# Tuning an antibody Fv against an ASCH domain protein

The target is an ASCH domain-containing protein from Chlorobiaceae: MDFSEFVLAFHEQIKVGSIFRNPKKGDSTVMSVKNGKVRYKREESNFYISIEVLYQAYSTFIGRKMSTKDLKAYKPEIFDQNGTPPGHGCNTTFLLCVLVEMNLARSIEGKGVSGDPFFVIIDSY

The starting binder is an antibody Fv: VH: EVKLQESGPGLVAPSQSLSITCTVSGFSLTSYIVNWVRQPPGKGLEWLGMITGLGSTTYNSALKSRLSISKDNSKSQVFLKMNSLQTDDTARYYCARDNSGDYQYAMDYWGQGTSVTVSS VL: DIELTQSPASLAVSLGQRATISCRASKSSNPYSSRLVFWYQQKPGQPPKLLIYLAKNRHSGVPDRFWGSGSGTDFTLNIHPVEEEDAATYYCQHLYNDIYTFGAGTKLEIK

The predicted pose of the binder on its target:
């Protein structure tokens, strides 16, 4: 889907109050969707991510495997707490959950350990 | 209050380049699409191109070889450059905010436009 | 690219009557693209003003006498009752594959 379609689908399917069960532990709750950004809460912390960034990752990995490791390499300033400037690792699993909720991927796979990171296969259609 | 203001040269010779600056206030360029639209005298609206919050650009396919859109987020400015001007490029040039940040995709705020005449 | 055919090019409507302006896209598209239709009003010497977004929704401050309808490839803007201040040119606009396309415009006159 193109950018305008992705953003419309996002707003229809990802509501304030939506809860995502993270693949390892805990929940992420959507707190606001405004000014082109999502604020979500995980374990009493707030995180922010641009909907356009979510789309860029989706678009880059269409029809392929996308892991939390791939995302950290793709945009460390968004997805890697060890980046320069530092990003947030929580954004990786949040994006995976969003794509599954939007039916752009079937399920989150992998064990979330070294050599077997969490991933999705993004549908090309 | 959301405002957009275009600033351009007024008069340009044929074959030269056009540069127009859109200065915005009341919103962040990192969160909203800005569109460029022109209107020849007595004629309809023609979309030229846009720039996203993250800096991605899309252009009118008929004009894209001559167009460049860029921005400076820290100065709240969007720039339109058009090369190889001809007399049929004479128009009023607008910048407009696209309300993509609030999922409407409508051009909800427009500048007043700046008149550009291409003449020898 | 999508061609957008707007009709009529002009119309004259008596005060208090209904004006109907048509906008037709050259392709039927996915559900999201068929909703990416917008209506603008432009008075002489002014920039365009947003009236309707996503085919049917009135922008803030737009009176109830303006309303949009349509689906697929066929969209309408309705004005009822028409008032003196509605004399303007009206544009439809479509967004498809991140390309923005305007209709040719419809000039509304009050007779």
């Amino acid at each position: 889907m193109d950018f305008s379609e992705f953003v419309l689908a996002f707003h229809e399917q990802i509501k304030v109050g939506s809860i995502f069960r993270n693949p390892k532990k805990g929940d992420s709750t959507v707190m606001s969707v405004k000014n082109g950004k999502v604020r979500y809460k995980r374990e009493e912390s707030n995180f922010y991510i641009s909907i356009e960034v979510l789309y860029q990752a989706y678009s880059t990995f269409i029809g392929r495997k996308m892991s939390t490791k791939d995302l950290k390499a793709y945009k460390p300033e968004i997805f890697d707490q060890n980046g320069t400037p530092p990003g947030h690792g929580c954004n990786t699993t949040f994006l995976l959950c969003v794509l599954v909720e939007m039916n752009l991927a079937r399920s989150i796979e992998g064990k979330g350990v070294s050599g077997d990171p969490f991933f999705v296969i993004i549908d090309s259609y | 209050e959301v405002k957009l203001q275009e600033s351009g040269p007024g008069l340009v010779a044929p074959s030269q380049s056009l540069s127009i600056t859109c200065t915005v206030s009341g919103f962040s360029l990192t969160s909203y699409i800005v569109n460029w639209v022109r209107q020849p005298p007595g004629k309809g609206l023609e979309w030229l191109g846009m720039i996203t919050g993250l800096g991605s650009t899309t252009y009118n396919s008929a004009l894209k070889s001559r167009l460049s859109i860029s921005k400076d987020n820290s100065k709240s400015q969007v720039f339109l450059k058009m090369n190889s001007l001809q007399t049929d490029d004479t128009a009023r040039y607008y910048c407009a905010r696209d309300n993509s940040g609030d999922y409407q995709y409508a051009m909800d705020y427009w500048g007043q436009g700046t008149s550009v005449t291409v003449s020898s | 690219d999508i061609e957008l055919t707007q009709s009529p090019a002009s119309l004259a409507v008596s005060l208090g009557q209904r004006a109907t302006i048509s906008c037709r896209a050259s392709k039927s598209s996915n559900p999201y693209s068929s909703r990416l239709v917008f209506w603008y009003q432009q008075k002489p010497g002014q920039p365009p003003k947003l009236l309707i977004y996503l085919a049917k929704n009135r922008h803030s401050g737009v009176p109830d006498r303006f309303w949009g309808s349509g689906s697929g490839t066929d969209f309408t803007l309705n004005i009822h009752p028409v008032e003196e201040e509605d004399a303007a040119t009206y544009y439809c606009q479509h967004l498809y594959n991140d390309i923005y396309t305007f209709g040719a415009g419809t000039k509304l006159e009050i007779k």

The site centers on the target's N-terminal residues and first helix (D2 to Q13), with K34 to G36 and a second patch around E52 and V53. Binder residues carry H: for the heavy chain or L: for the light chain, numbered sequentially along each chain; unprefixed residues belong to the target. All structures and binding outcomes here are computed, not measured.

## 1. L:N30G and L:R35K

Swapped into the running best, initially the starting Fv, L:N30G and L:R35K leave predicted binding about the same. In CDR-L1, glycine gives up the asparagine's hydrogen bond to E5, while lysine preserves the salt bridge to E12. H:Y103 also picks up V7, V33 and I51, which may offset the loss. Neither mutation is kept.

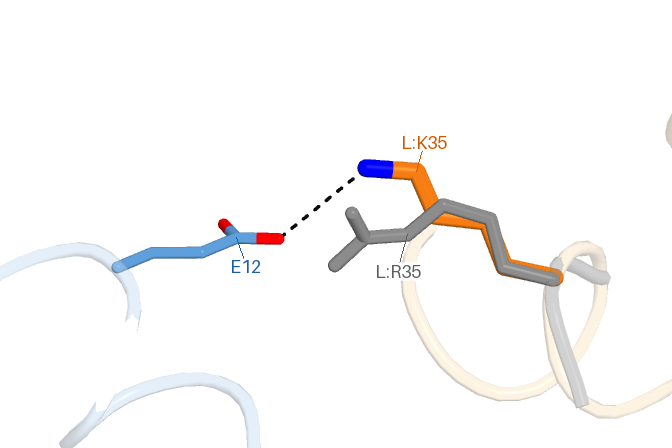
L:R35K beside E12, with the old side chain gray, the new one orange and the target blue. These views use one predicted model apiece and draw its polar contacts as dashes; the discussion ignores those that don't recur across predictions.

## 2. H:Y105T and L:R35G

H:Y105T with L:R35G is predicted to be strongly unfavorable for binding, and both are dropped. The CDR-H3 tyrosine lay against S4 and V7, and the arginine paired with E12. The candidate cannot be placed reliably on the target; losing either the ring or the charge could be responsible.

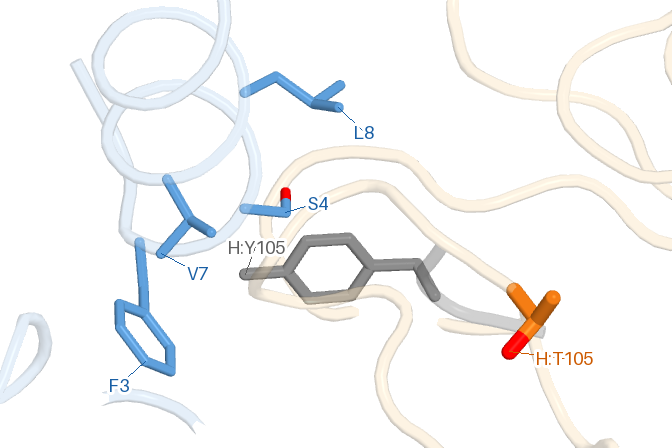
H:Y105T laid onto the earlier pose, near F3, S4, V7 and L8.

## 3. H:S31F and H:Q104F

Binding-wise, the candidate with H:S31F and H:Q104F is essentially unchanged in the prediction. In CDR-H1, phenylalanine trades the serine's hydrogen bond to the N35 backbone for contact with K37. H:F104 reaches H11, where glutamine had no stable contact, and H:Y105 gains a hydrogen bond to the F3 backbone. Gains and losses seem to cancel, and the running best stays.

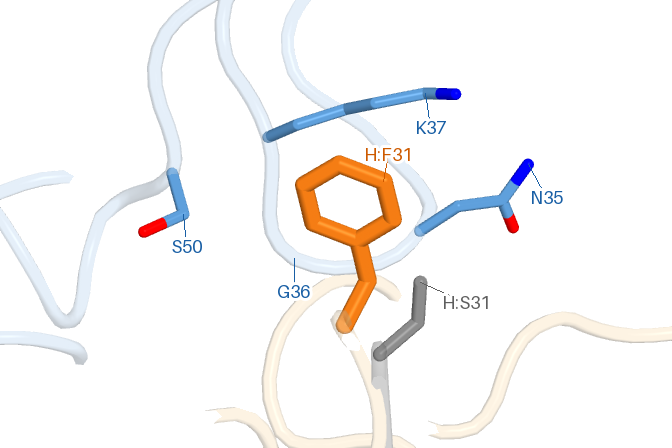
H:S31F with N35, G36, K37 and S50.

## 4. H:L54H and L:D98T

Applied to the running best, H:L54H and L:D98T sharply disfavor predicted binding and are discarded. H:L54 in CDR-H2 rested against E52 and V53. L:D98 in CDR-L3 sat close to the like-charged D2, but also hydrogen-bonded to the F3 backbone and to S4. Removing that repulsion looks attractive, yet may sacrifice those bonds. With no trustworthy pose, we cannot separate the two mutations.

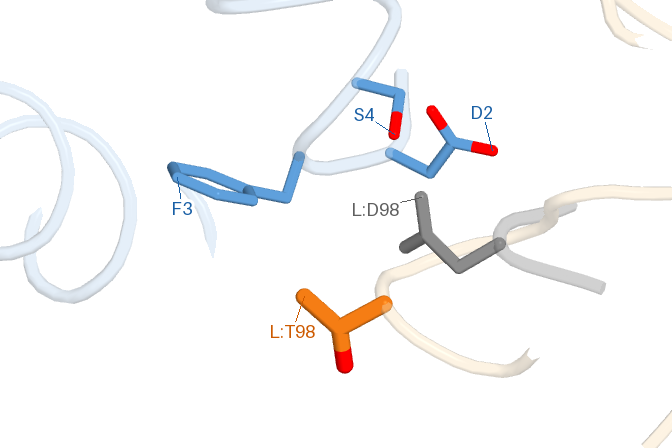
L:D98T beside D2, F3 and S4.

## 5. H:I33T and H:L54H

Swapped in together, H:I33T and H:L54H severely impair modelled binding, and neither is retained. H:I33 only grazed F3, and again no convincing complex emerges. The histidine shared with candidate 4 is the natural suspect, since a polar ring may fit against V53 less well than leucine, but it is never tested alone.

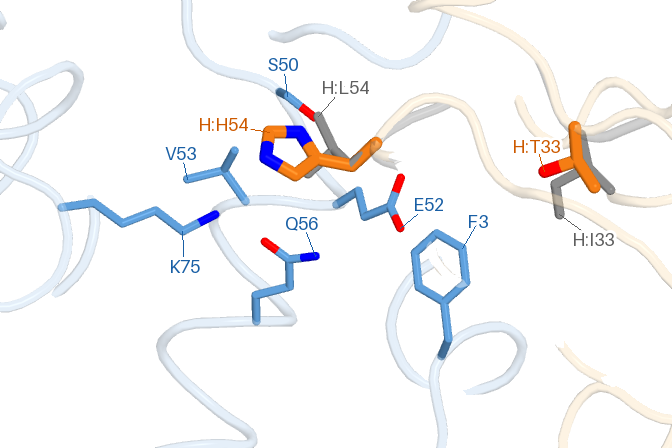
H:L54H and H:I33T laid onto the earlier pose, near F3, E52, V53 and Q56.

## 6. L:S33R

L:S33R is predicted to be unfavorable for binding and is set aside. The CDR-L1 serine just brushed E5, so arginine might seem a good match for that acid. However, the candidate's placement is uncertain, and the contacts do not explain the decline.

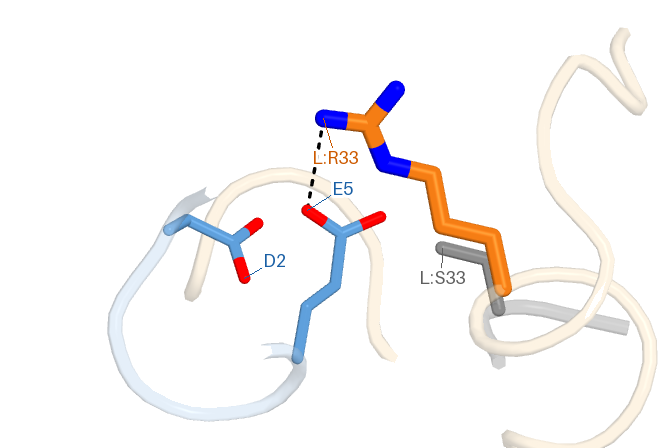
L:S33R near D2 and E5.

## 7. H:G101L

Binding-wise, the H:G101L candidate is computed to be about unchanged. This CDR-H3 glycine made a backbone-to-backbone hydrogen bond with G36. Leucine instead nestles against F3 and G36 and bonds to H11 through its backbone, while H:D102 takes over bonding to the G36 backbone. It looks like an even exchange, and glycine stays.

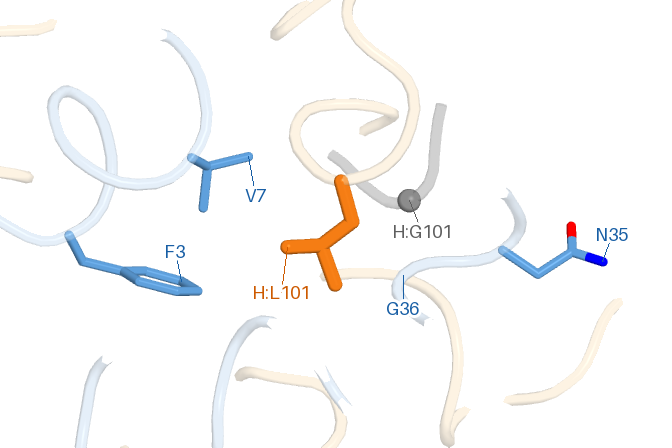
H:G101L with F3, V7, N35 and G36.

## 8. H:S100L and L:Y32R

Applied to the running best, H:S100L and L:Y32R favor predicted binding, and both are carried forward. In CDR-H3, a serine that skimmed V7 becomes a leucine covering F3 and V7. In CDR-L1, arginine keeps the tyrosine's contacts with E5, L8 and A9 and adds salt bridges to E5 and E12. Its long stem and charged tip suit a helix mixing nonpolar and acidic residues. Either mutation could drive the gain, which comes despite H:G101 losing its bond to G36.

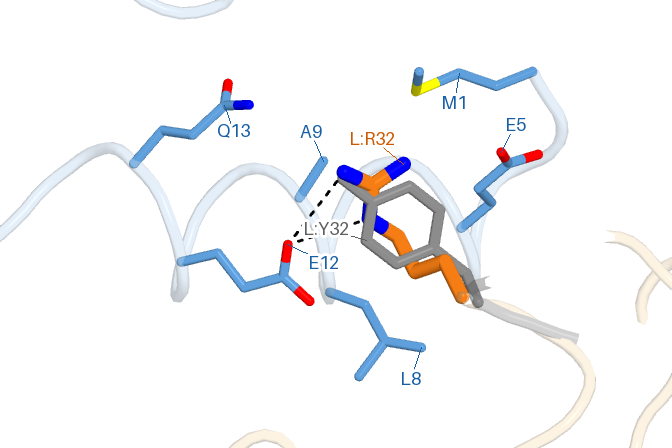
L:Y32R alongside E5, L8, A9 and E12.

## 9. H:G53H and H:D102S

Swapped into the new running best, H:G53H and H:D102S greatly impair predicted binding and are rejected. H:G53 lay at the edge of E52, and H:D102 lightly touched K34 and N35. No dependable pose results. Histidine may crowd CDR-H2, or the aspartate may matter more than its light contacts suggest.

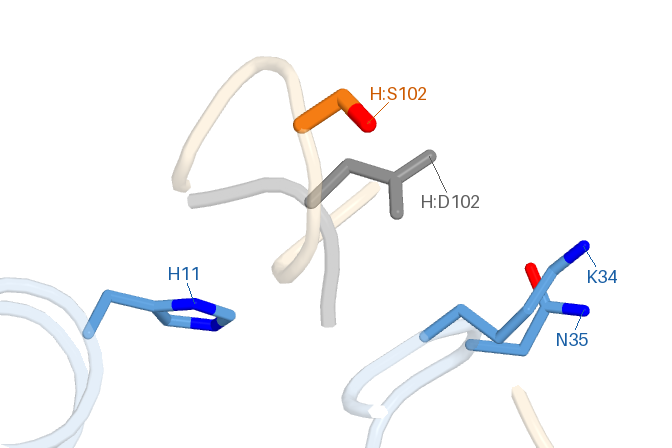
H:D102S laid onto the earlier pose, near H11, K34 and N35.

## 10. H:G53A and H:Y105R

H:G53A with H:Y105R is favorable for computed binding, and the pair joins the running best. Alanine, like glycine, hardly meets E52. Arginine only skirts F3 and S4, whereas tyrosine leaned on V7 and L8. Elsewhere, H:L100 gains contact with G36 and a backbone hydrogen bond to H11, H:S31 switches from N35 to K37, and H:Y103 leaves H11. The mutated residues' own contacts do not explain the gain; the loops may simply settle better.

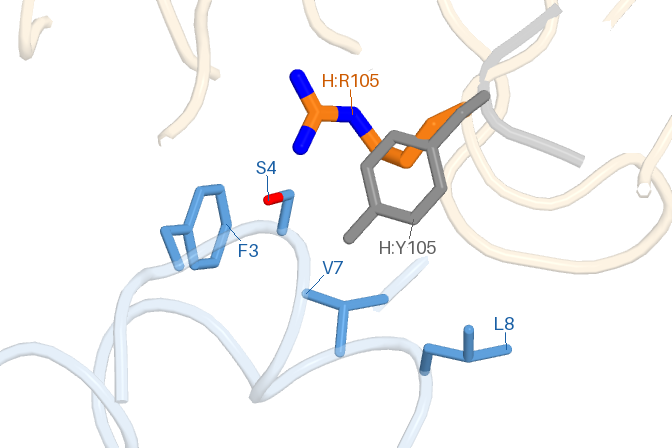
H:Y105R with F3, S4, V7 and L8.

## 11. H:G101L

Binding-wise, the H:G101L candidate is predicted to be improved, and it becomes the running best. Leucine again meets F3 and G36, with a backbone hydrogen bond to H11. H:S31 returns to N35 as H:Y32 leaves it, and H:L100 reaches S4. Compare candidate 7: there glycine had a bond to G36 to surrender, whereas here it only grazed H11. The same contacts plausibly now come at less cost.

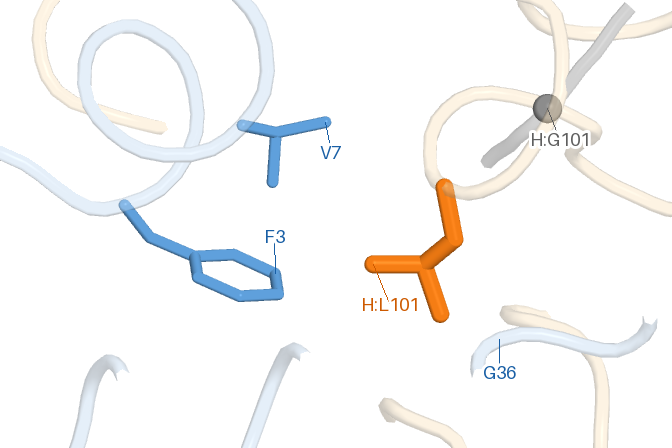
H:G101L near F3, V7 and G36, with the old binder laid onto the new pose.

## 12. L:S33R and L:R35K

Applied to the running best, L:S33R and L:R35K are roughly binding-neutral in the model and are not adopted. L:R33 now forms salt bridges with D2 and E5, which serine could not, and lysine again holds E12. More ion pairs need not help, perhaps because L:N30 and L:R32 already engage E5.

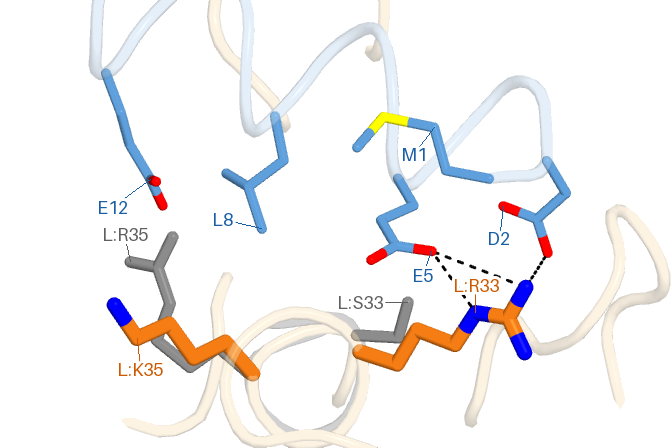
L:S33R and L:R35K with D2, E5, L8 and E12.

## 13. L:S29L and L:S33R

Swapped in together, L:S29L and L:S33R heavily impair expected binding, so both are dropped. L:R33 still pairs with D2 and E5, and neither residue at L:29 contacts the target consistently. In the heavy chain, however, H:S31 loses its bond to N35, and H:Q104 lets go of L8 and H11. Given candidate 12, the leucine may be disturbing CDR-L1 and shifting the whole Fv.

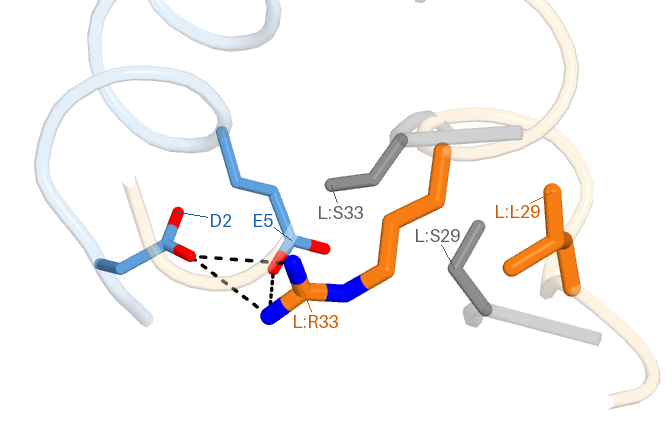
L:S29L and L:S33R, with D2 and E5.

## 14. H:T52H and L:N97Y

H:T52H with L:N97Y is predicted to be very unfavorable for binding, and neither is kept. The CDR-H2 threonine hydrogen-bonded to E52, and the CDR-L3 asparagine bonded to D2 through its backbone. The model finds no credible arrangement, possibly because one or both larger rings crowd these close polar contacts.

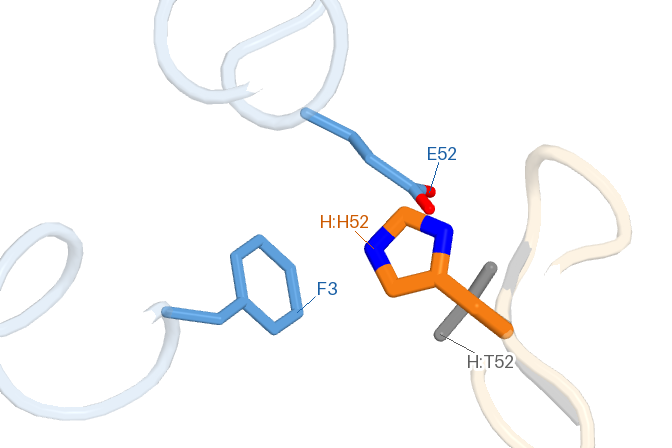
H:T52H laid onto the earlier pose, near F3 and E52.

## 15. L:S33R and L:A55L

Binding-wise, the candidate with L:S33R and L:A55L is modelled as unchanged, and the running best stands. Arginine again bridges D2 and E5, while L:55 in CDR-L2 makes no lasting contact as alanine or leucine. L:L54 gains contact with L8, but L:R32 loses some with E12, suggesting another even trade.

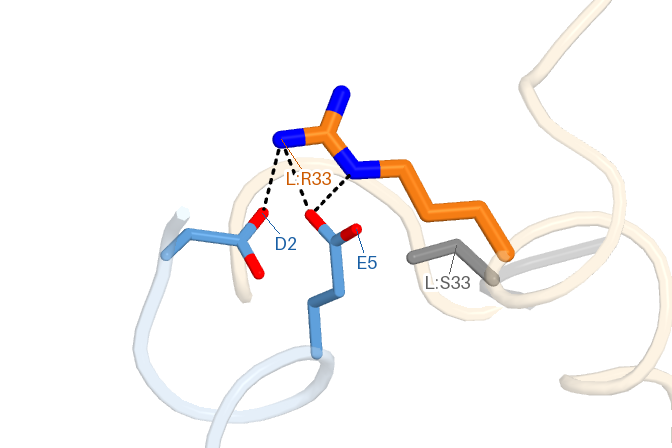
L:S33R beside D2 and E5.

## The resulting design

The overall best is candidate 11, carrying H:G53A, H:S100L, H:G101L, H:Y105R and L:Y32R. Its interface is modelled with confidence, and its predicted binding is far better than the start's.

Its sequence is: VH: EVKLQESGPGLVAPSQSLSITCTVSGFSLTSYIVNWVRQPPGKGLEWLGMITALGSTTYNSALKSRLSISKDNSKSQVFLKMNSLQTDDTARYYCARDNLLDYQRAMDYWGQGTSVTVSS VL: DIELTQSPASLAVSLGQRATISCRASKSSNPRSSRLVFWYQQKPGQPPKLLIYLAKNRHSGVPDRFWGSGSGTDFTLNIHPVEEEDAATYYCQHLYNDIYTFGAGTKLEIK

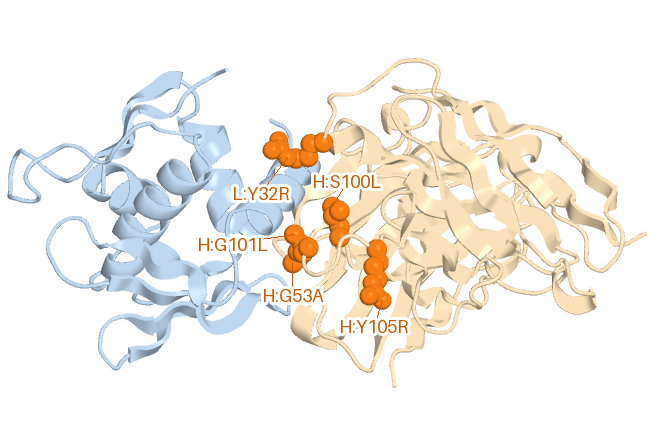
The final complex, with the target pale blue, the binder pale orange and the mutated side chains as orange spheres.

## What this target wants

The predictions favor positive charge facing the acidic first helix: arginine at L:32 spanning E5 and E12, and arginine or lysine at L:35. They also favor leucines at H:100 and H:101, against F3, S4 and G36, with L:L36 and L:L95 covering L8 and S4.

Compact polar residues carry the remaining hydrogen bonds: L:N97 and L:D98 at D2 to S4, H:S31 and H:D102 at N35 and G36, H:Q104 at H11, and H:T52 at E52, beside the nonpolar H:L54 on V53.

The predictions argue against histidine at H:52, H:53 or H:54, replacing L:N97 or L:D98, stripping the charge from L:35, and leucine at L:29, although each was tested only alongside another mutation. Arginine at L:33 never brings a predicted gain, even when it forms salt bridges.